Reading a Four-Helix Minibinder Against a Greasy Strand Surface

A tryptophan stands out on the part of the target that this binder covers. It lies in a strand, among phenylalanines and other greasy side chains, with charged residues close by, so a binder here must offer both oily surface and well-placed polar groups. The target is the mannose-6-phosphate isomerase type II C-terminal domain-containing protein from Candidatus Kaiserbacteria bacterium, and the sequence used may be one domain of it. The binder is a minibinder of 86 residues. All structures here are models, and each change was judged on a computer by how a model scored the interface, with nothing measured in a laboratory.

Target sequence: MRFLDKRPWGWMFKFVHTQHCWIKLIHVIGRTSLQSHKQRTEYHLSFWCIKKINPLEKHRMEPGWYIEYAHGIPTEEDIVRYEDDYGRT

Starting binder sequence: QLKEELKLARESAKLALKVVEGIKNGDDEAIAEYAYKLSEKLQKENGGDAAEVSRDIDELIRYLKNGDVDEIIRMLTSIIIILEAQ

Structure prediction before any mutation:
């Protein structure tokens, strides 16, 4: 398993991945897509706030550093994208 | 089994915090010690090639050195507290 995942908008490092949870450190440098998840709850911790994202809630991450804690069934296949900042809507 | 998963998660978050604290303090020995411990833990829990995991962690450390380490420490401390409350 690779723990570092580089993306066009930044990078993620997953330092916890168990059957029912993951924790990632995320650095968003560019614009991200509007997306949701069907089978997990996420908490996004930034410098000044904690945001809870329930299943099926749409969200977009603004540039910054985050810790993401997810529990439920955390898989990448669970993502639904509604907008693509790179012209792939 | 979820309680055990949360314990493992808390332990990994604490190791990551120690790495970032080492970066903040310029403590190369602490960085190396906790990066090694984190690498070993991730390999044991999730599998993977030791060299690949070590390279991923080395690259993470390079990214962290260019980041706002105080902000990262605050976020890691917060997630540890959340995990302990579970």
């Amino acid at each position: 398993m690779r723990f570092l995942d580089k993306r066009p908008w930044g990078w993620m490092f997953k330092f916890v991945h168990t059957q029912h949870c993951w924790i990632k450190l995320i650095h968003v440098i560019g614009r991200t897509s509007l997306q949701s998840h069907k089978q997990r709850t996420e908490y996004h911790l930034s410098f000044w706030c904690i945001k809870k994202i329930n299943p099926l809630e749409k969200h977009r991450m603004e540039p910054g550093w985050y810790i993401e804690y997810a529990h439920g069934i955390p898989t990448e296949e669970d993502i639904v994208r509604y907008e693509d900042d790179y012209g792939r809507t | 089994q979820l309680k055990e998963e949360l314990k493992l998660a808390r332990e990994s978050a604490k190791l990551a915090l120690k790495v970032v604290e080492g970066i903040k303090n310029g403590d190369d020995e602490a960085i190396a010690e906790y990066a090694y411990k984190l690498s070993e833990k991730l390999q044991k829990e999730n599998g993977g090639d030791a060299a690949e995991v070590s390279r991923d962690i080395d690259e993470l450390i390079r990214y962290l050195k260019n980041g706002d380490v105080d902000e990262i420490i605050r976020m890691l401390t917060s997630i540890i507290i959340i995990l302990e409350a579970q």

The tryptophan is the target's W11. In the starting model, the binder's L60 and Y63, both on helix 3, lie against it. Further along that helix, D56 pairs its negative charge with the target's R2 and hydrogen-bonds to the backbone of F3 and L4, while E59 forms a salt bridge with K6. Helix 1 brings E5 to the target's T18 and H20. Helix 2 sets L42 against F3, F13 and F15. Helix 4 lays M75, L76, I79 and L83 along a greasy stretch that includes I23, L45, W65, I67 and Y69. Each round below changed the current lead, which at first was this starting design.

The first round tried L76A on helix 4. The replacement left predicted binding about level, and the current lead stayed as it was. L76 had packed against the target's F15 and I67, whereas the much smaller A76 only grazed I67. The binder's L60 picked up a contact with F15, which may have offset part of the loss.

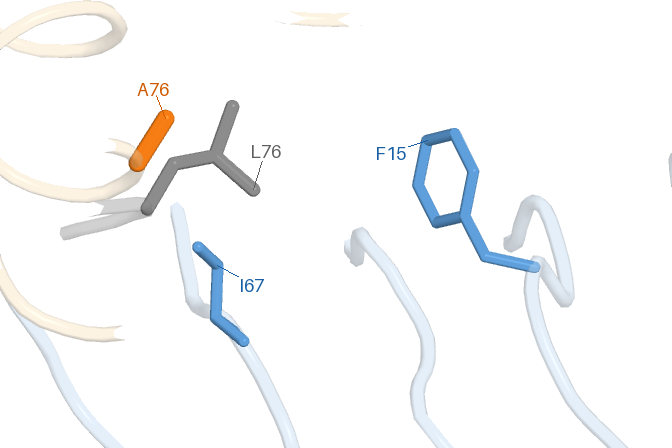
L76A beside the target's F15 and I67, with the old side chain in gray, the new one in orange and the target's residues in blue. The close-ups each come from a single predicted structure, whose polar contacts are dashed; a bond that most other predictions lack is treated as absent in the text.

The next round paired L6F on helix 1 with I57P on helix 3. The pair was far inferior by the score and was not kept. L6 had packed on the target's Y69 and I57 on F13, but the modelled complex was now too uncertain for any contact to be read. Proline tends to disrupt a helix, so I57P may well have done much of the harm, though this round cannot separate the two.

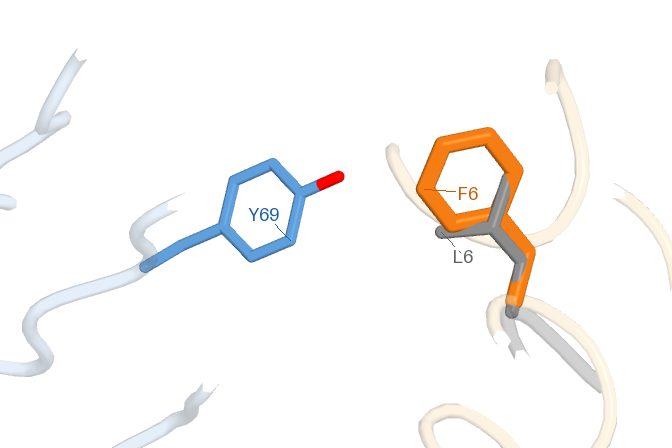
L6F on helix 1, drawn with the target's Y69.

M75Y, on helix 4, was then tested alone. It came out behind in the prediction, and M75 stayed. The methionine had packed on the target's S46, W65, Y66 and I67. Y75 kept most of that, lost Y66, and added F47 along with a hydrogen bond to its backbone. The contacts do not clearly explain the drop; one possibility is that a bulky, rigid ring suits this crowded spot less well than a flexible chain.

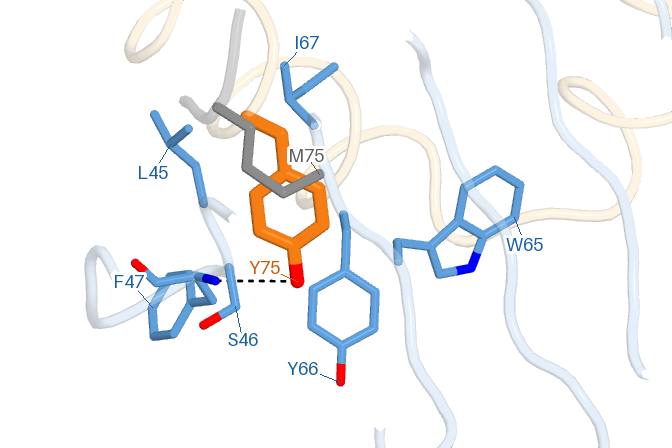
M75Y among the target's L45, S46, F47, W65, Y66 and I67.

The following round combined L42F on helix 2 with I82L on helix 4. Predicted binding hardly moved, so neither was carried forward. F42 still packed on the target's F3 and F15 but no longer on F13. I82 had made only slight contact with L45 and I50, while L82 packed on Y69. Greasy side chains replaced greasy side chains at both positions, which fits a level result, although the two effects could also have cancelled.

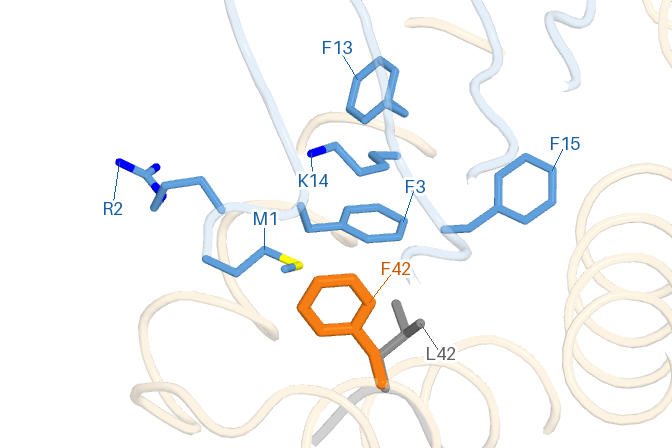
L42F near the target's M1, R2, F3, F13, K14 and F15.

I82V took up the same helix 4 position by itself. The score was again about even, and I82 remained. The isoleucine's slight touch on the target's L45 and I50 vanished, since the shorter valine made no steady contact at all. So little was at stake here that its loss probably cost little.

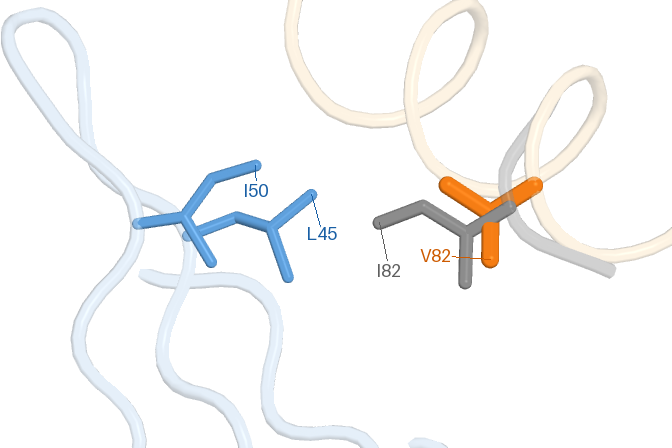
I82V, with the target's L45 and I50.

D56I replaced the acid on helix 3 with a greasy residue. It was predicted to weaken binding, and D56 was retained. The aspartate's salt bridge with the target's R2 and its hydrogen bonds to the backbone of F3 and L4 all disappeared, leaving I56 packed on F3. An uncharged, nonpolar side chain can replace neither kind of contact, which is a likely reason for the decline.

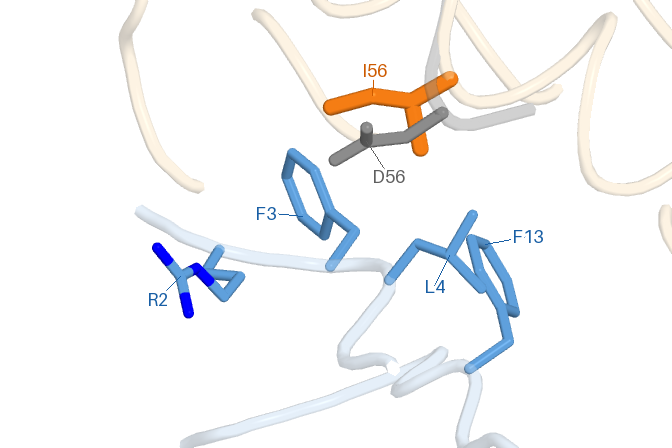
D56I facing the target's R2, F3, L4 and F13.

Next came E5D on helix 1 together with M75L on helix 4. The pair scored much the same as the current lead and was set aside. D5 kept its hydrogen bonds to the target's T18 and H20 but lost the one to H20's backbone and some packing. L75 kept all of methionine's contacts and added L45. The acid and the greasy character were both preserved, in line with the small effect.

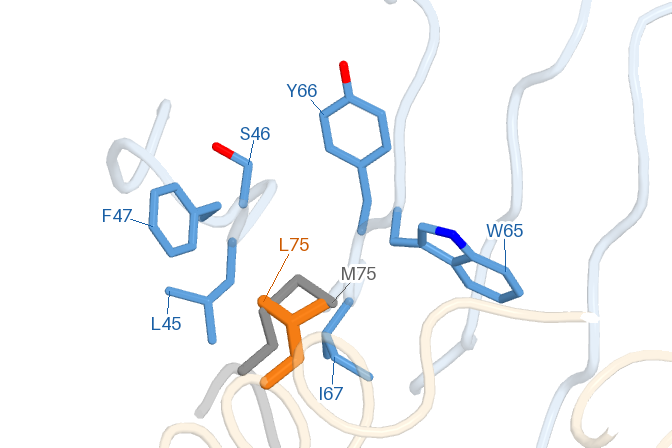
M75L among the target's L45, S46, F47, W65, Y66 and I67.

E52Y, near the start of helix 3, was the next replacement. It made no real difference in the prediction, and E52 stayed. The glutamate had packed against the target's R2, and the tyrosine merely brushed it. Although the two carry opposite charges, the model showed no salt bridge between E52 and R2, so there was perhaps little to lose.

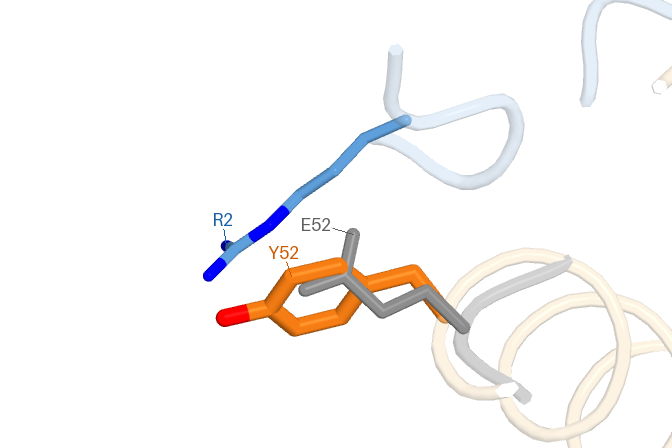
E52Y close to the target's R2.

The next round swapped charges at two places, with E59R on helix 3 and R74E on helix 4. Predicted binding stayed about the same, and neither replacement was adopted. E59 had formed a salt bridge with the target's K6; R59 gave that up and brought its positive charge near R2, yet still packed on L4. E74 rested on F47 as R74 had. A gain at one site may have hidden a loss at the other.

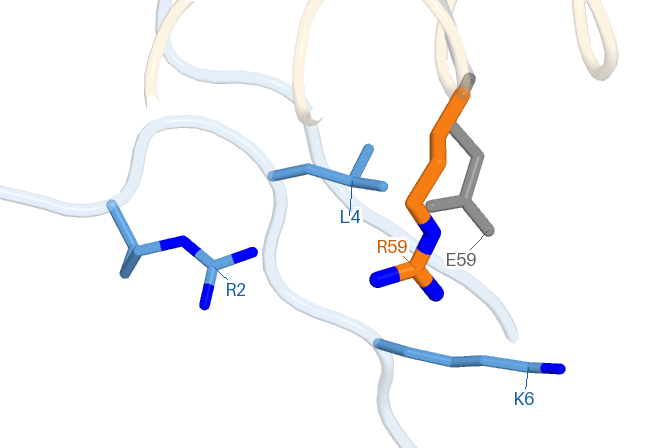
E59R with the target's R2, L4 and K6.

E59N tested helix 3's position 59 alone. It too was roughly level, and E59 was kept. The asparagine lost the salt bridge with the target's K6 but went on packing against L4. Because the bridge could vanish here with no clear penalty, it appears to contribute little to the predicted binding.

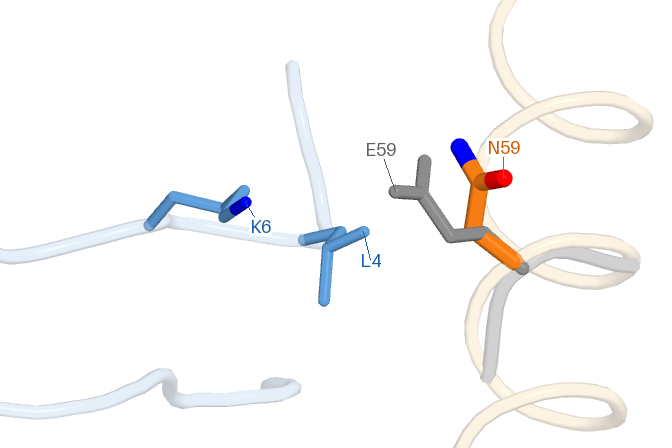
E59N beside the target's L4 and K6.

L42H returned to helix 2. The score barely changed, and L42 remained in the current lead. H42 kept its packing on the target's F3 but lost F13 and F15, and N46's hydrogen bond to the backbone of H17 went as well. The contacts alone would suggest a cost, so they do not explain the even result; histidine's aromatic ring may partly compensate by resting on F3.

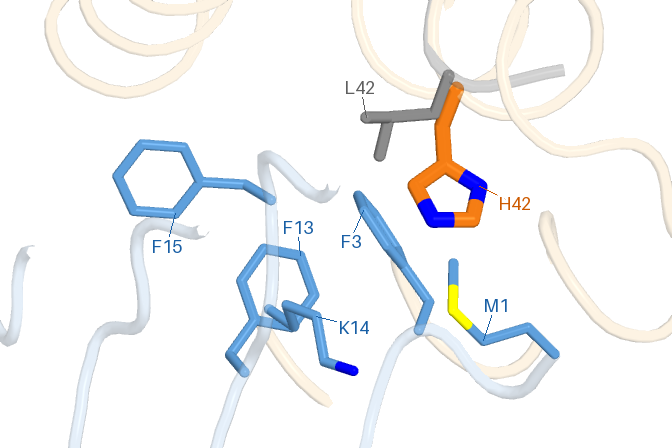
L42H near the target's M1, F3, F13, K14 and F15.

E5R and L6F, neighbors on helix 1, were changed together. The pair was predicted to bind worse, and neither was carried forward. E5 had hydrogen-bonded to the target's T18 and H20; R5 kept only packing, on T18 and C21. F6 held its place on Y69 and added I23. Losing the acid's hydrogen bonds is a plausible cause, but the round does not isolate either replacement.

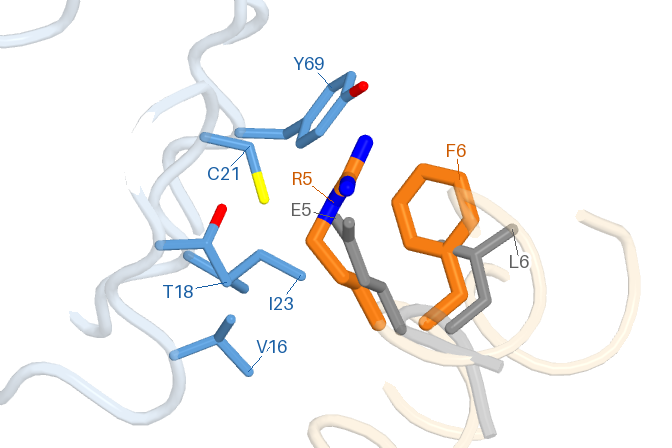
E5R and L6F around the target's V16, T18, C21, I23 and Y69, with the old binder laid onto the new pose.

I79L, on helix 4, exchanged one greasy side chain for another of equal size and different shape. It came out ahead in the prediction and became the current lead. I79 had packed on the target's L45, I67 and Y69. L79 kept I67 and Y69, gave up L45, and reached F15 and I23. Leucine's shape probably suits this greasy patch better, even though the binder's S12 and L76 both lost their contacts with F15.

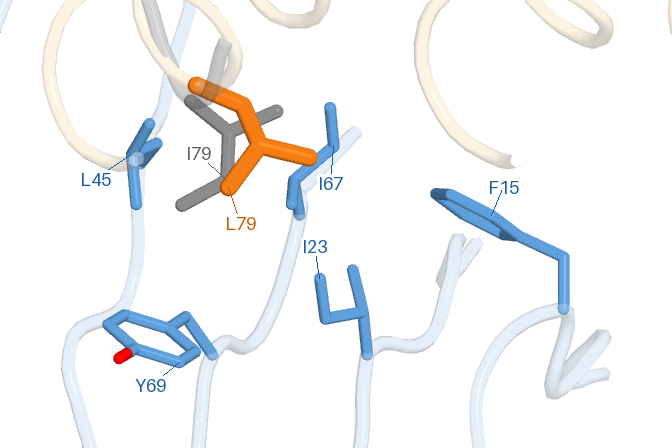
I79L among the target's F15, I23, L45, I67 and Y69.

With L79 in place, D56Y revisited helix 3. This replacement was inferior by the score, and D56 was retained. Y56 packed on the target's R2, F3 and L4, more neighbors than the aspartate had packed on, but it lost the salt bridge with R2 and the hydrogen bonds to the backbone of F3 and L4. As with D56I, the missing negative charge is a likely part of the reason.

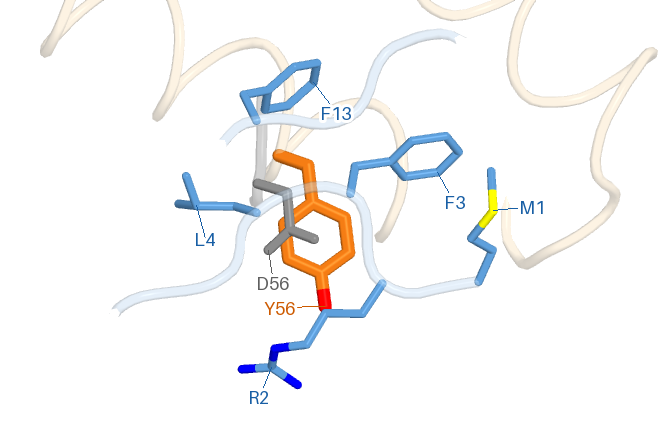
D56Y facing the target's M1, R2, F3, L4 and F13.

L60Y and L64Y then put two tyrosines on helix 3. Together they were predicted to bind far worse, and the current lead was unchanged. L60 had packed on the target's W11 and F13, but Y60 kept only F13. Y64 turned a faint touch on L25 and W65 into real packing. Elsewhere L42 lost F13 and Y63 lost L4, so two added rings may have been too bulky here; which one mattered more is unknown.

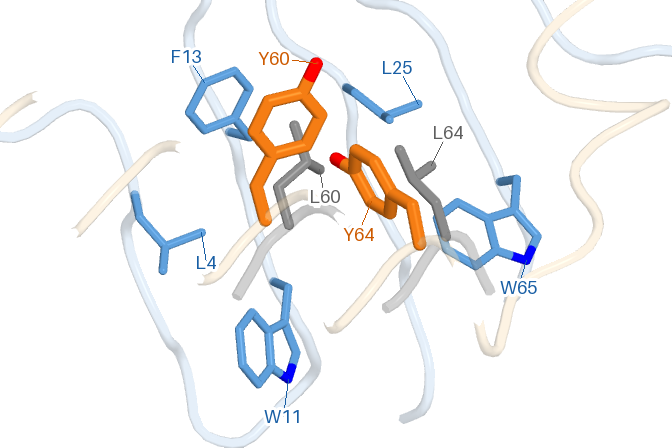
L60Y and L64Y with the target's L4, W11, F13, L25 and W65.

The following round joined D56E to L64A, both on helix 3. The pair was predicted to strengthen binding, and both replacements entered the current lead alongside L79. E56 kept the hydrogen bonds to the backbone of the target's F3 and L4 and packed on R2 and F3, although the salt bridge with R2 was no longer seen. A64 gave up only a faint touch on L25 and W65. Keeping an acid at position 56 fits the result, but the credit cannot be divided between the two.

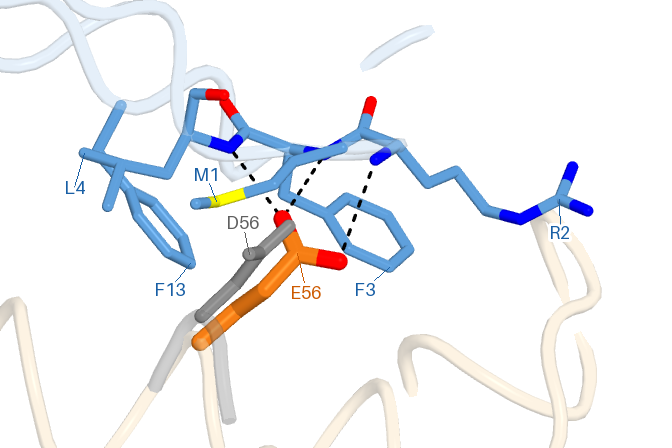
D56E near the target's M1, R2, F3, L4 and F13.

I72V and L79F were next made together on helix 4. The result fell far behind in the prediction, and neither was kept. V72, smaller than isoleucine, only skimmed the target's W65, where I72 had packed. F79 held F15, I23 and I67 but lost Y69. Contacts made by E5, E59 and M75 also thinned. A bulky ring at 79 may fit poorly, but the two replacements were not tested apart.

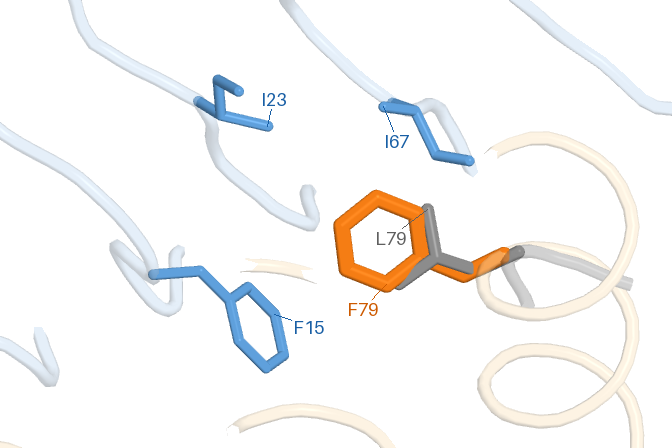
L79F with the target's F15, I23 and I67, the old binder laid onto the new pose.

N46I, on helix 2, replaced a polar side chain with a greasy one. Its predicted binding was far worse, and N46 stayed. The asparagine had packed on the target's F3 and hydrogen-bonded to the backbone of H17. I46 packed on more residues, namely M1, F3, V16 and H17, but its side chain cannot form a hydrogen bond. That loss is the likeliest reason, though the same bond had faded in some level rounds, so it may not be the whole story.

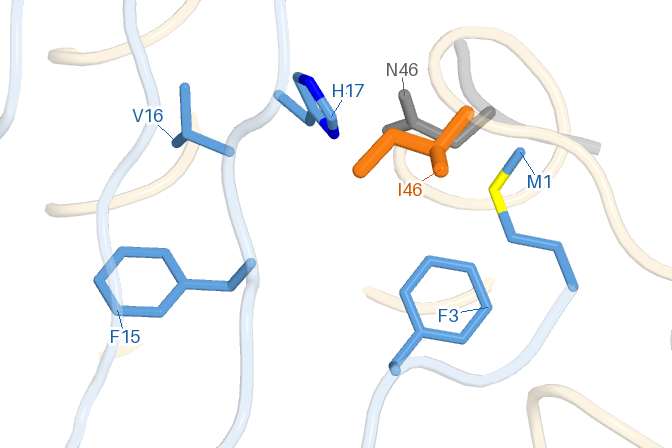
N46I among the target's M1, F3, F15, V16 and H17.

Y63K, on helix 3, was tried after that. It scored about the same as the current lead and was not carried forward. K63 packed on the target's L4 and W11, just as Y63 had. Lysine's long carbon chain can lie against greasy residues much as a ring can, which may be why so little changed.

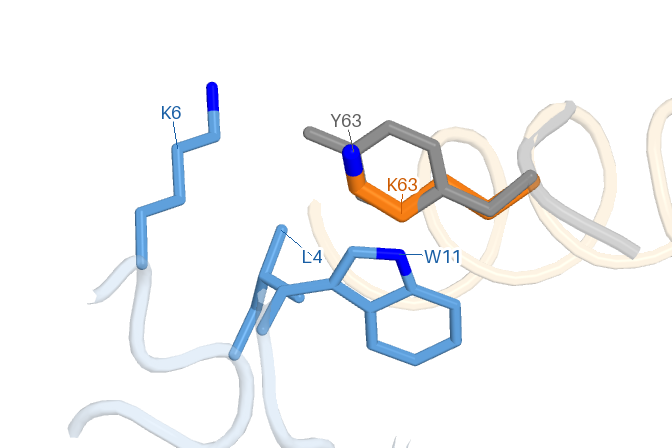
Y63K beside the target's L4, K6 and W11.

The best design overall therefore carries three replacements, I79L, D56E and L64A, and is predicted to bind far better than the starting design.

Final binder sequence: QLKEELKLARESAKLALKVVEGIKNGDDEAIAEYAYKLSEKLQKENGGDAAEVSREIDELIRYAKNGDVDEIIRMLTSLIIILEAQ

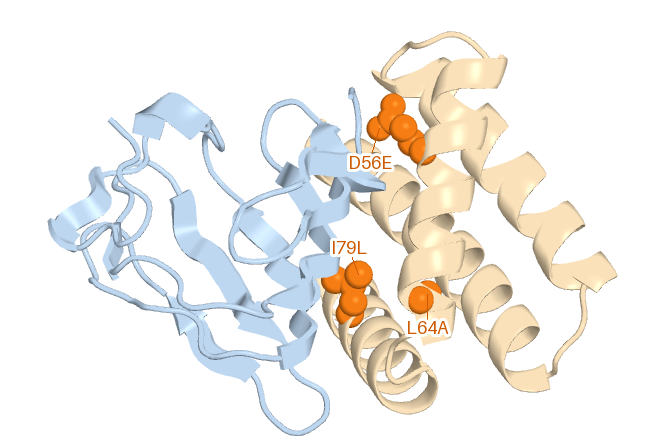
The whole final complex, with the target in pale blue, the binder in pale orange and the side chains that differ from the start as orange spheres.

Taken together, the predictions favor a binder that matches this target's greasy strands with fitted, flexible side chains and meets its loop with polar ones. At position 79, leucine is favored against F15, I23, I67 and Y69; isoleucine was weaker, and phenylalanine did badly in company with I72V. At 75, methionine or leucine seems to suit the area around W65, and tyrosine does not. Position 56 calls for an acid that can hydrogen-bond to the backbone of F3 and L4 near the positive R2, since isoleucine and tyrosine both lost ground. Position 46 wants asparagine's polar side chain rather than isoleucine. At position 5 an acid looks preferable to arginine, though both replacements there came with a partner. Positions 42, 52, 59, 63, 76 and 82 tolerated what was tried, so they offer freedom more than leverage. What to avoid is extra bulk at 60 and 64 together, proline within helix 3, and the assumption that more contacts mean better binding: N46I and D56Y both packed on more of the target and were still predicted to bind worse.